User: The target is an (S)-ureidoglycine aminohydrolase cupin domain-containing protein from Actinomycetes.

Target sequence: MRQRLYVPDVTAGELAQSCPPGTSVVQGEPTAAYTEFGGDGDGDAVADDGLDIGLWEMTPGIVTDVEQDECFLVVAGEGSVTFEDGTTLALRPGTLVQLHEGERTTWTVIRTLRKVYVAGRIAH

Starting minibinder sequence: EEEEEDDDDDDDDEEWYAEYMREGFEILAAFLEEKAEKSGNKEKNRKRLEYFDKFEEEILEELQ

Co-folded model of the target and the binder:
């Protein structure tokens, strides 16, 4: 990758809010963060319309989680997600995955993973 | 018969990711637009889509 003035996202690489990377950490000391698109902190978050879209990131490590309805596209990083039935999907830039509410997953992140997500219960 | 062993030894990983990324953004954008229409919060959804589109353009430009 050639070096130039590089901004991989609109937040200059720093995401607005820290969050737990999952329900339980299995290995490492991963951290996670997110920035919600259109949420702008306190501006218009009062109306919960059931839709959450934004950018999420997790540093290397292994965590487990219980998912909500979500579709995401990996924009950076490398890792995998494993479902209860043993299915493992590789994650790399360009990978799109749909998650369903209640799925128990294990996330293995090798290089800081960043994804654009659309998540949550939709009113309709 | 064609070999599916046509591997990608000459692949340009960044171009390959750009193709997947573009298609992924199109799918995700369509999903978002449908959900945003049903949510009914037009002003918030307009900001979401503008932010999403700007982010998409920056990512695709970086993968060029």
């Amino acid at each position: 990758m050639r070096q130039r003035l590089y901004v991989p996202d609109v937040t200059a690489g720093e995401l607005a809010q820290s969050c737990p990377p999952g329900t339980s950490v299995v290995q490492g000391e991963p951290t996670a963060a997110y920035t919600e698109f259109g949420g702008d902190g306190d501006g218009d978050a009062v109306a919960d319309d059931g839709l959450d879209i934004g950018l999420w990131e997790m540093t290397p490590g292994i965590v487990t989680d219980v998912e909500q309805d979500e579709c995401f596209l990996v924009v950076a990083g490398e890792g995998s997600v494993t479902f209860e039935d043993g299915t493992t999907l590789a994650l790399r830039p360009g990978t799109l995955v749909q998650l369903h509410e209640g799925e128990r997953t294990t996330w293995t992140v090798i290089r800081t993973l960043r994804k654009v997500y659309v998540a949550g219960r939709i009113a309709h | 018969e064609e070999e599916e062993e046509d591997d990608d030894d000459d692949d340009d990983d960044e171009e390959w990711y750009a193709e997947y990324m573009r298609e992924g953004f199109e799918i995700l954008a369509a999903f978002l637009e449908e959900k945003a229409e049903k949510s009914g919060n037009k002003e918030k959804n307009r900001k979401r889509l503008e932010y999403f589109d700007k982010f998409e353009e920056e990512i695709l430009e970086e993968l060029q």

Advisor: All structures and binding effects here come from computation rather than measurement.

User: What does p.Gly24Gln + p.Tyr51Ser do to the binder?

Advisor: The modelled interaction gets stronger. In helix 1, Gly24 only grazes target Leu73 and Leu96, whereas Gln24 packs against both and hydrogen-bonds to the target's Gly94 backbone. Binder Tyr17 and Tyr20 gain hydrogen bonds to the backbone of target Pro93 and Gly94, respectively. In helix 2, Ser51 keeps the tyrosine's contact with target Phe37. Glutamine plausibly fills a gap, though neither mutation is tested alone. Both enter the parent sequence.

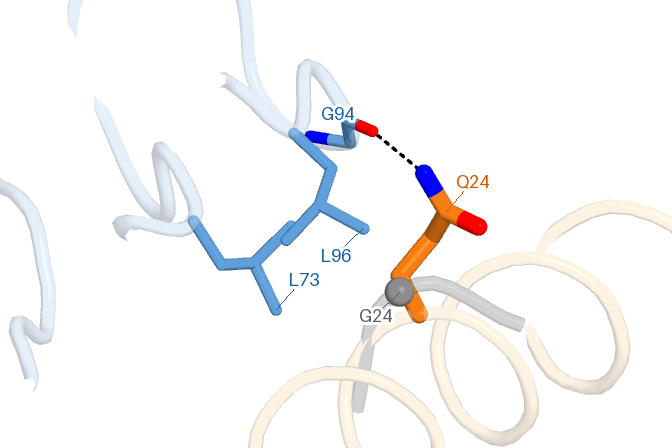
Binder p.Gly24Gln beside target Leu73, Gly94 and Leu96, with old side chains gray, new ones orange and target residues blue. These views use one predicted model apiece and draw its polar contacts as dashes; only those that persist from model to model count as bonds in the text.

User: What about p.Gln24Tyr + p.Ile27Leu + p.Phe52Val?

Advisor: The modelled interaction becomes much weaker, and the binder cannot be placed reliably. Tyrosine replaces the amide that bonds to target Gly94, leucine reshapes the contact with target Leu96, and valine shrinks the side chain covering target Phe37 and Val116. Any could be responsible.

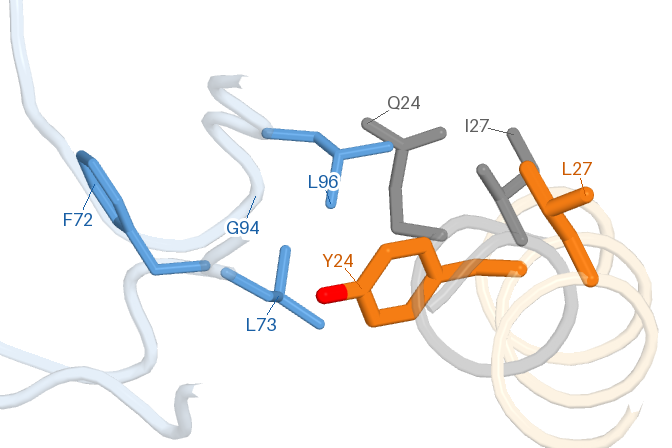
Binder p.Gln24Tyr + p.Ile27Leu near target Leu73, Gly94 and Leu96, laid onto the parent's pose.

User: And p.Phe25Arg + p.Glu43Arg + p.Glu58Gln?

Advisor: This variant has a far weaker modelled interaction and no dependable placement. Binder Glu43 and Glu58, in helix 2, have no lasting target contacts, while Phe25 in helix 1 rests on target Leu73. A charge on that hydrophobic surface is the likeliest problem, though it is not isolated.

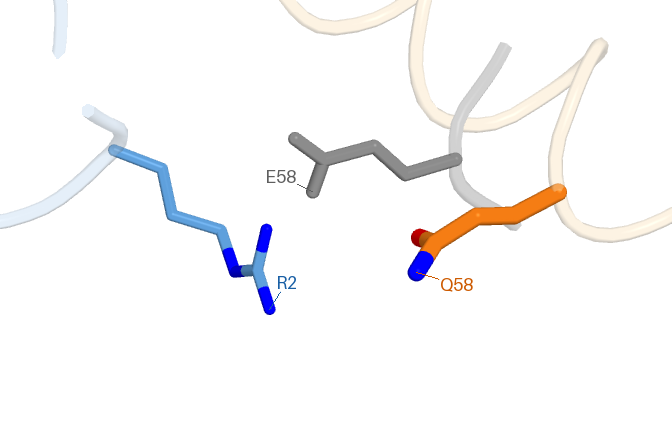
Binder p.Glu58Gln near target Arg2, laid onto the parent's pose.

User: How does p.Ile27Lys + p.Lys47Arg + p.Phe52Lys fare?

Advisor: The modelled interaction weakens sharply, leaving the binding arrangement uncertain. In the parent, Lys47 lies against target Gly38, and arginine preserves its charge. The other mutations put charges where Ile27 meets target Leu96 and Phe52 meets target Phe37 and Val116, which probably suits those nonpolar partners poorly.

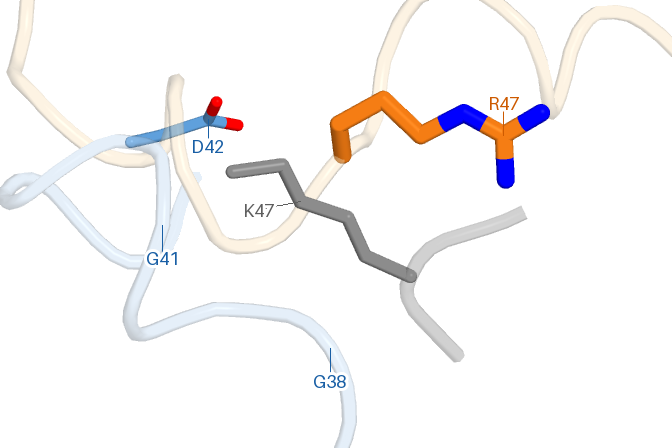
Binder p.Lys47Arg near target Gly38, Gly41 and Asp42, laid onto the parent's pose.

User: What happens with p.Phe25Trp alone?

Advisor: The modelled interaction gets much weaker, with no trustworthy pose. Tryptophan is aromatic too, but its larger ring system may not fit where phenylalanine meets target Leu73.

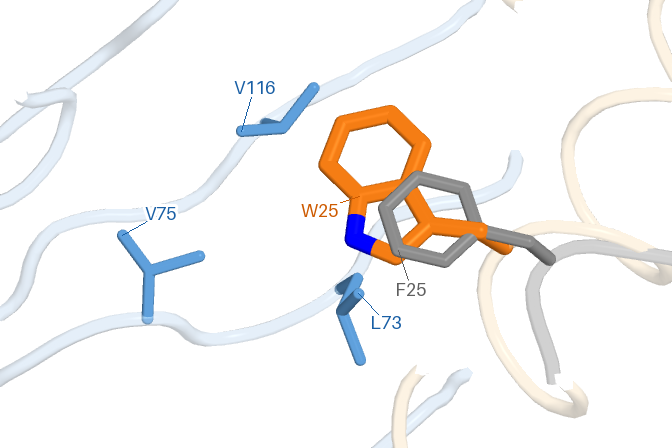
Binder p.Phe25Trp beside target Leu73, Val75 and Val116.

User: What comes of p.Leu32Val + p.Phe52Met?

Advisor: A weaker modelled interaction. Val32 in helix 1 still reaches target Ile53 and Val118, and Met52 still meets target Phe37 and Val116. Binder Ile59 gains contact with target Val75, but binder Ser39 loses its hydrogen bond to target Asp49. That loss, or less complete packing by the shorter valine and ringless methionine, may account for it. The parent stays.

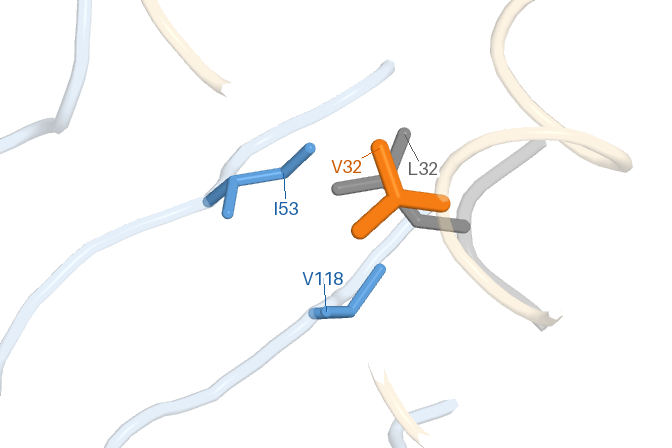
Binder p.Leu32Val beside target Ile53 and Val118.

User: And p.Phe25Ile + p.Ala36His?

Advisor: The modelled interaction is far weaker, and no clear pose emerges. Isoleucine replaces the flat ring on target Leu73 with a branched chain, while histidine adds bulk where Ala36, in helix 1, brushes target Leu51. Either could spoil the fit.

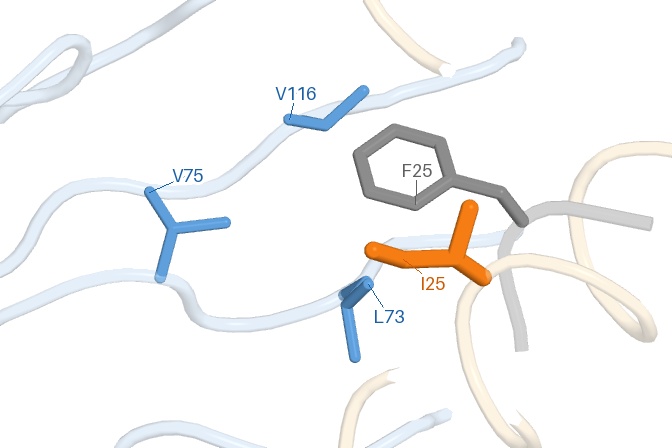
Binder p.Phe25Ile beside target Leu73, Val75 and Val116.

User: What does p.Tyr20Arg do?

Advisor: The modelled interaction stays about the same. Tyr20 packs against target Gly94 and bonds to its backbone, whereas Arg20 makes no lasting contact. Binder Ile59 meanwhile picks up target Val75. The tyrosine's contacts seem dispensable or compensated, but the parent keeps it.

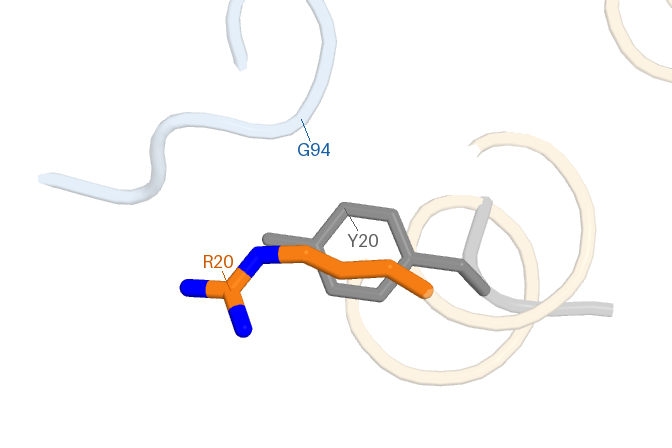
Binder p.Tyr20Arg near target Gly94.

User: What about p.Gln24Leu + p.Phe25Ile + p.Leu32Ala?

Advisor: Together they make the modelled interaction much weaker and the placement doubtful. Leucine cannot supply glutamine's hydrogen bond to target Gly94, isoleucine removes the ring on target Leu73, and alanine probably leaves a hollow beside target Ile53 and Val118. Their separate costs are unknown.

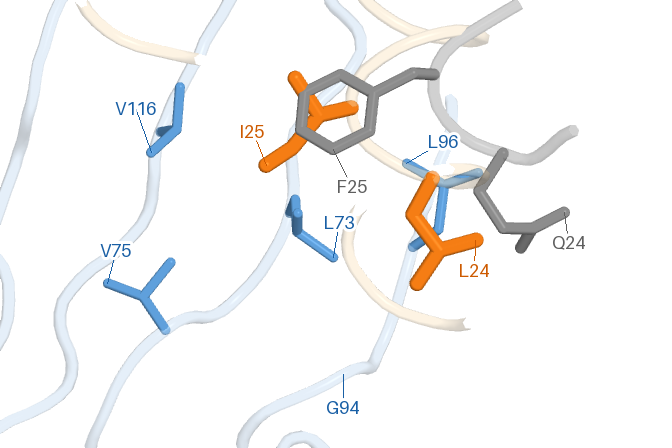
Binder p.Gln24Leu + p.Phe25Ile near target Leu73, Gly94 and Leu96.

User: How does p.Lys35Ile turn out?

Advisor: The modelled interaction weakens greatly, and the binder's position is unresolved. Lys35, late in helix 1, lies against target Leu51. Lysine offers a flexible hydrocarbon stem with a water-friendly tip, which a short, branched isoleucine may be unable to imitate.

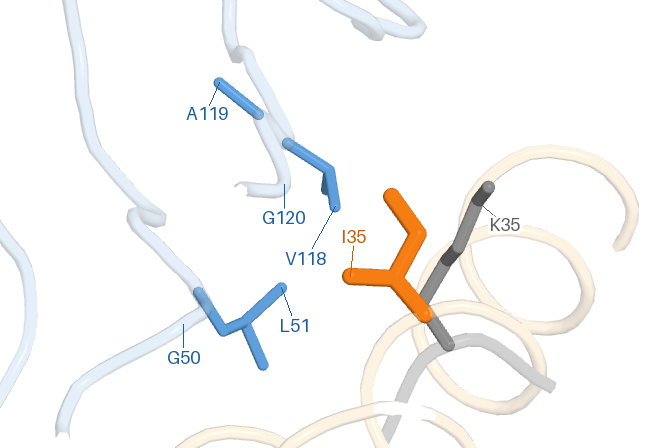
Binder p.Lys35Ile near target Gly50, Leu51 and Val118.

User: And p.Phe31Gln + p.Asn45Asp?

Advisor: These give a far weaker modelled interaction without a reliable pose. Phe31 in helix 1 covers target Glu70, Cys71 and Val118, and glutamine lacks its broad ring. Asn45 in helix 2 skims target Asp49 and Leu51, so aspartate might also repel that acidic residue.

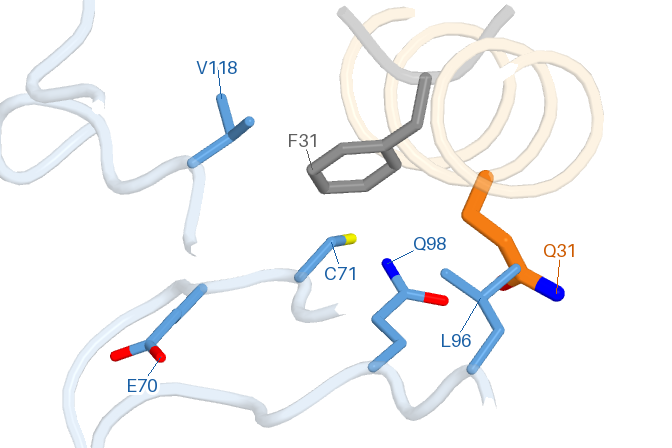
Binder p.Phe31Gln beside target Glu70, Cys71 and Val118.

User: What is the effect of p.Leu28Val + p.Asn41Ala + p.Ser51Glu?

Advisor: The modelled interaction gets much weaker, and docking is uncertain. Valine shortens the helix 1 side chain nestled among target Cys71, Val116 and Val118. Alanine removes a loop amide near target Asp49, and glutamate brings charge beside target Phe37. Lost packing is plausible, but no single mutation can be blamed.

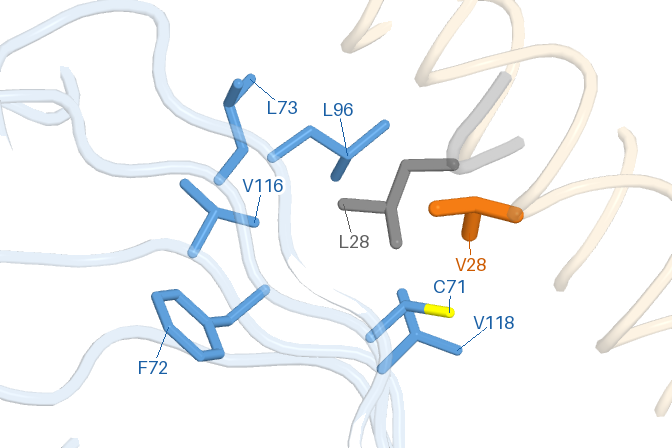
Binder p.Leu28Val among target Cys71, Val116 and Val118.

User: What about p.Ser39Tyr + p.Ile59Val + p.Glu62Ser?

Advisor: With these, the modelled interaction gets stronger. In the binder's loop, Tyr39 gives up serine's hydrogen bond to target Asp49 and lightly touches target Asp49, Gly50 and Leu51. However, the backbone of binder Gly40 now bonds to Asp49's backbone, and that of binder Asn41 also bonds to Asp49. In helix 2, position 59 trades a faint contact with target Val75 for one with Val10, and Ser62 newly grazes target Pro8. A better-seated loop may explain the gain, though the mutations are not separated. All three join the parent sequence.

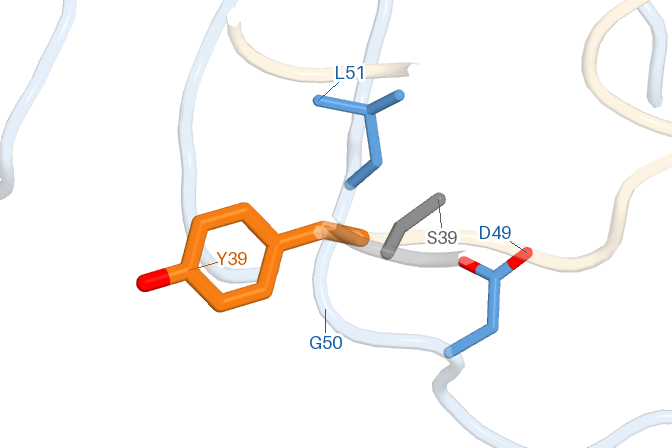
Binder p.Ser39Tyr near target Asp49, Gly50 and Leu51, with the old binder laid onto the new pose.

User: What does p.Asn45Ala do?

Advisor: It makes the modelled interaction far weaker, with no settled pose. Asn45 only brushes target Leu51, so its contacts do not explain this. Its amide might help shape the neighbouring binder loop.

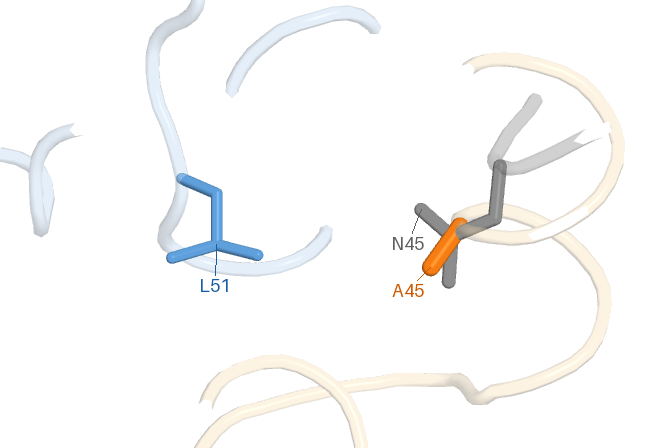
Binder p.Asn45Ala near target Leu51.

User: And p.Lys44Gly?

Advisor: The modelled interaction weakens markedly, and the placement is unreliable. Lys44 makes only glancing contact with target Gly38, Val46 and Asp49. Glycine could loosen helix 2, and it removes a positive charge near an acidic target loop.

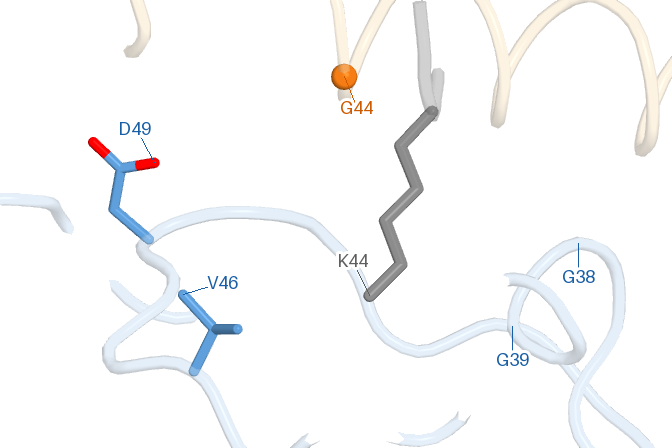
Binder p.Lys44Gly near target Gly38, Val46 and Asp49.

User: How about p.Ala36Leu + p.Lys44Glu?

Advisor: The result is a much weaker modelled interaction with no convincing pose. Leucine may crowd target Leu51, which alanine only skims, while glutamate reverses the charge near target Asp49. Either could contribute.

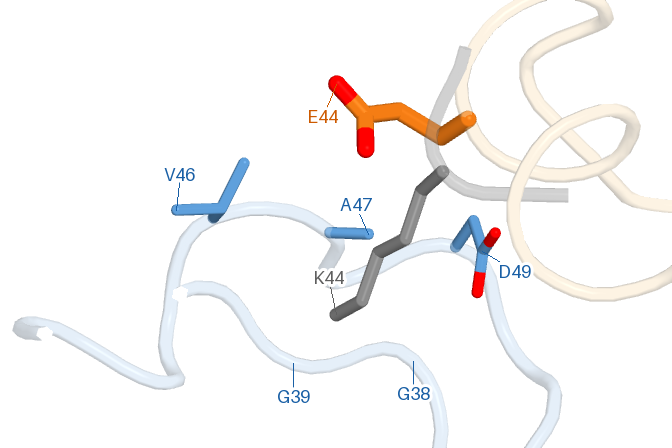
Binder p.Lys44Glu near target Gly38, Val46 and Asp49.

User: What happens with p.Phe31Tyr?

Advisor: The modelled interaction strengthens. Tyr31 packs on the same target residues as phenylalanine, namely Glu70, Cys71 and Val118. Its hydroxyl may suit the polar edge of this patch, but no new hydrogen bond appears to explain the gain. The parent sequence takes on Tyr31.

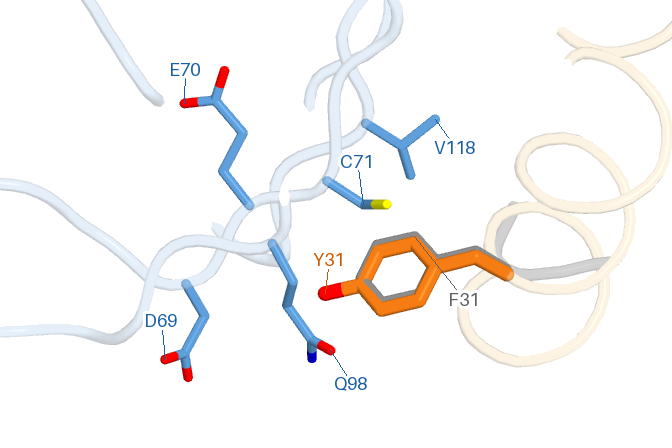
Binder p.Phe31Tyr near target Glu70, Cys71 and Val118.

User: And p.Gly40Asp?

Advisor: The modelled interaction gets far weaker. Gly40's backbone bond to target Asp49 disappears, and Asp40 makes no lasting contact. Binder Asn41 and Gln24 also lose their bonds to target Asp49 and Gly94, respectively, although binder Lys35 and Tyr39 settle against target Leu51. The loop may need glycine's backbone freedom, or the added acid may be repelled by the target's acidic loop.

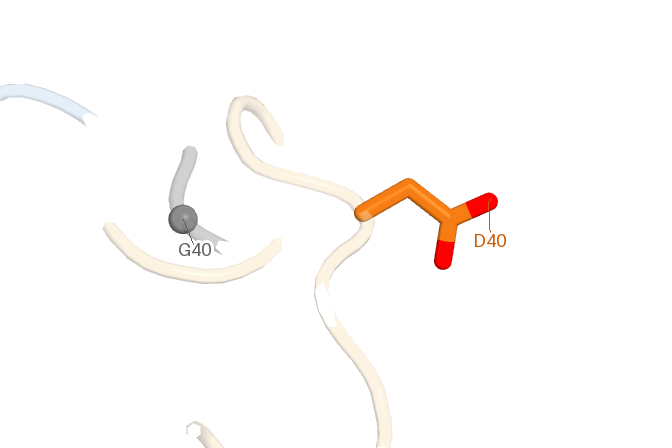
Binder p.Gly40Asp, with the old binder laid onto the new pose and no target residue near enough to draw.

User: What does p.Lys35Leu + p.Lys44Arg + p.Asn45Ala do?

Advisor: The modelled interaction becomes much weaker, and the binder shifts. Position 35 moves from grazing target Leu51 to packing on target Val118, Ala119 and Gly120. Arg44 firms up lysine's light contacts, bonding to the target's Ala47 backbone and packing on Asp49, while Ala45 still brushes target Leu51. Binder Phe25 gains target Val116, binder Leu32 gains target Leu51, and binder Tyr31 bonds to the target's Glu70 backbone.

However, binder Tyr17, Gln24 and Gly40 lose their hydrogen bonds to the backbone of target Pro93, Gly94 and Asp49, respectively. The new contacts apparently cannot compensate. Ala45 is already harmful alone, so the other mutations' roles remain unclear.

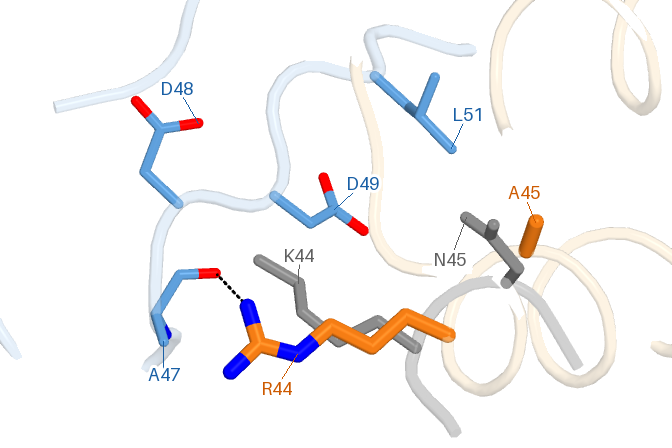
Binder p.Lys44Arg + p.Asn45Ala near target Ala47, Asp49 and Leu51, with the old binder laid onto the new pose.

User: Which design is best overall?

Advisor: The one carrying p.Gly24Gln + p.Phe31Tyr + p.Ser39Tyr + p.Tyr51Ser + p.Ile59Val + p.Glu62Ser. Its modelled interaction is far stronger than the starting design's, and its interface is predicted with confidence.

Its sequence is: EEEEEDDDDDDDDEEWYAEYMREQFEILAAYLEEKAEKYGNKEKNRKRLESFDKFEEEVLESLQ

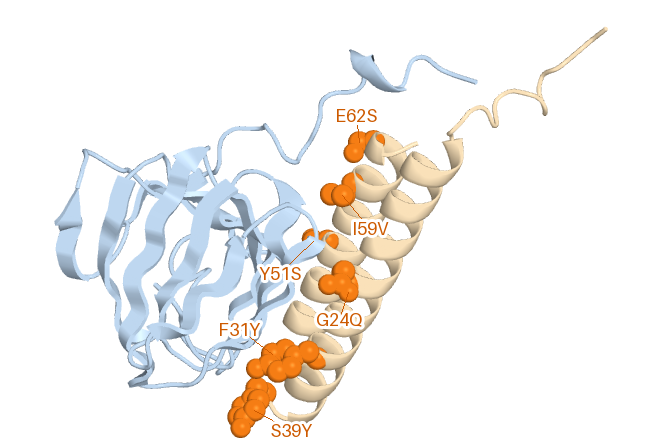
The final complex, with the target pale blue, the binder pale orange and side chains that differ from the start as orange spheres.

User: What does this target want from a binder?

Advisor: The predictions favor closely fitted hydrophobic side chains across the target's strands. On helix 1, that means Phe25 on target Leu73, Ile27 on Leu96, Leu28 among Cys71, Val116 and Val118, and Leu32 on Ile53 and Val118. At binder position 31, tyrosine is preferred to phenylalanine. On helix 2, Phe52 and Phe55 cover target Phe37 and Val116, while binder position 51 can be small.

Polar anchors surround this core. Binder Tyr17 and Gln24 bond to the target backbone at Pro93 and Gly94, whereas binder Tyr20 appears replaceable. Target Asp49 takes backbone hydrogen bonds from binder Gly40 and Asn41, plus a salt bridge from binder Arg48, which also bonds to the target's Leu51 backbone.

The predictions disfavor enlarging binder Phe25 and, on evidence from combined mutations, shrinking or charging the hydrophobic core. They also favor keeping binder Lys35, Gly40, Lys44 and Asn45, even where their contacts look modest, and avoiding added negative charge near target Asp49.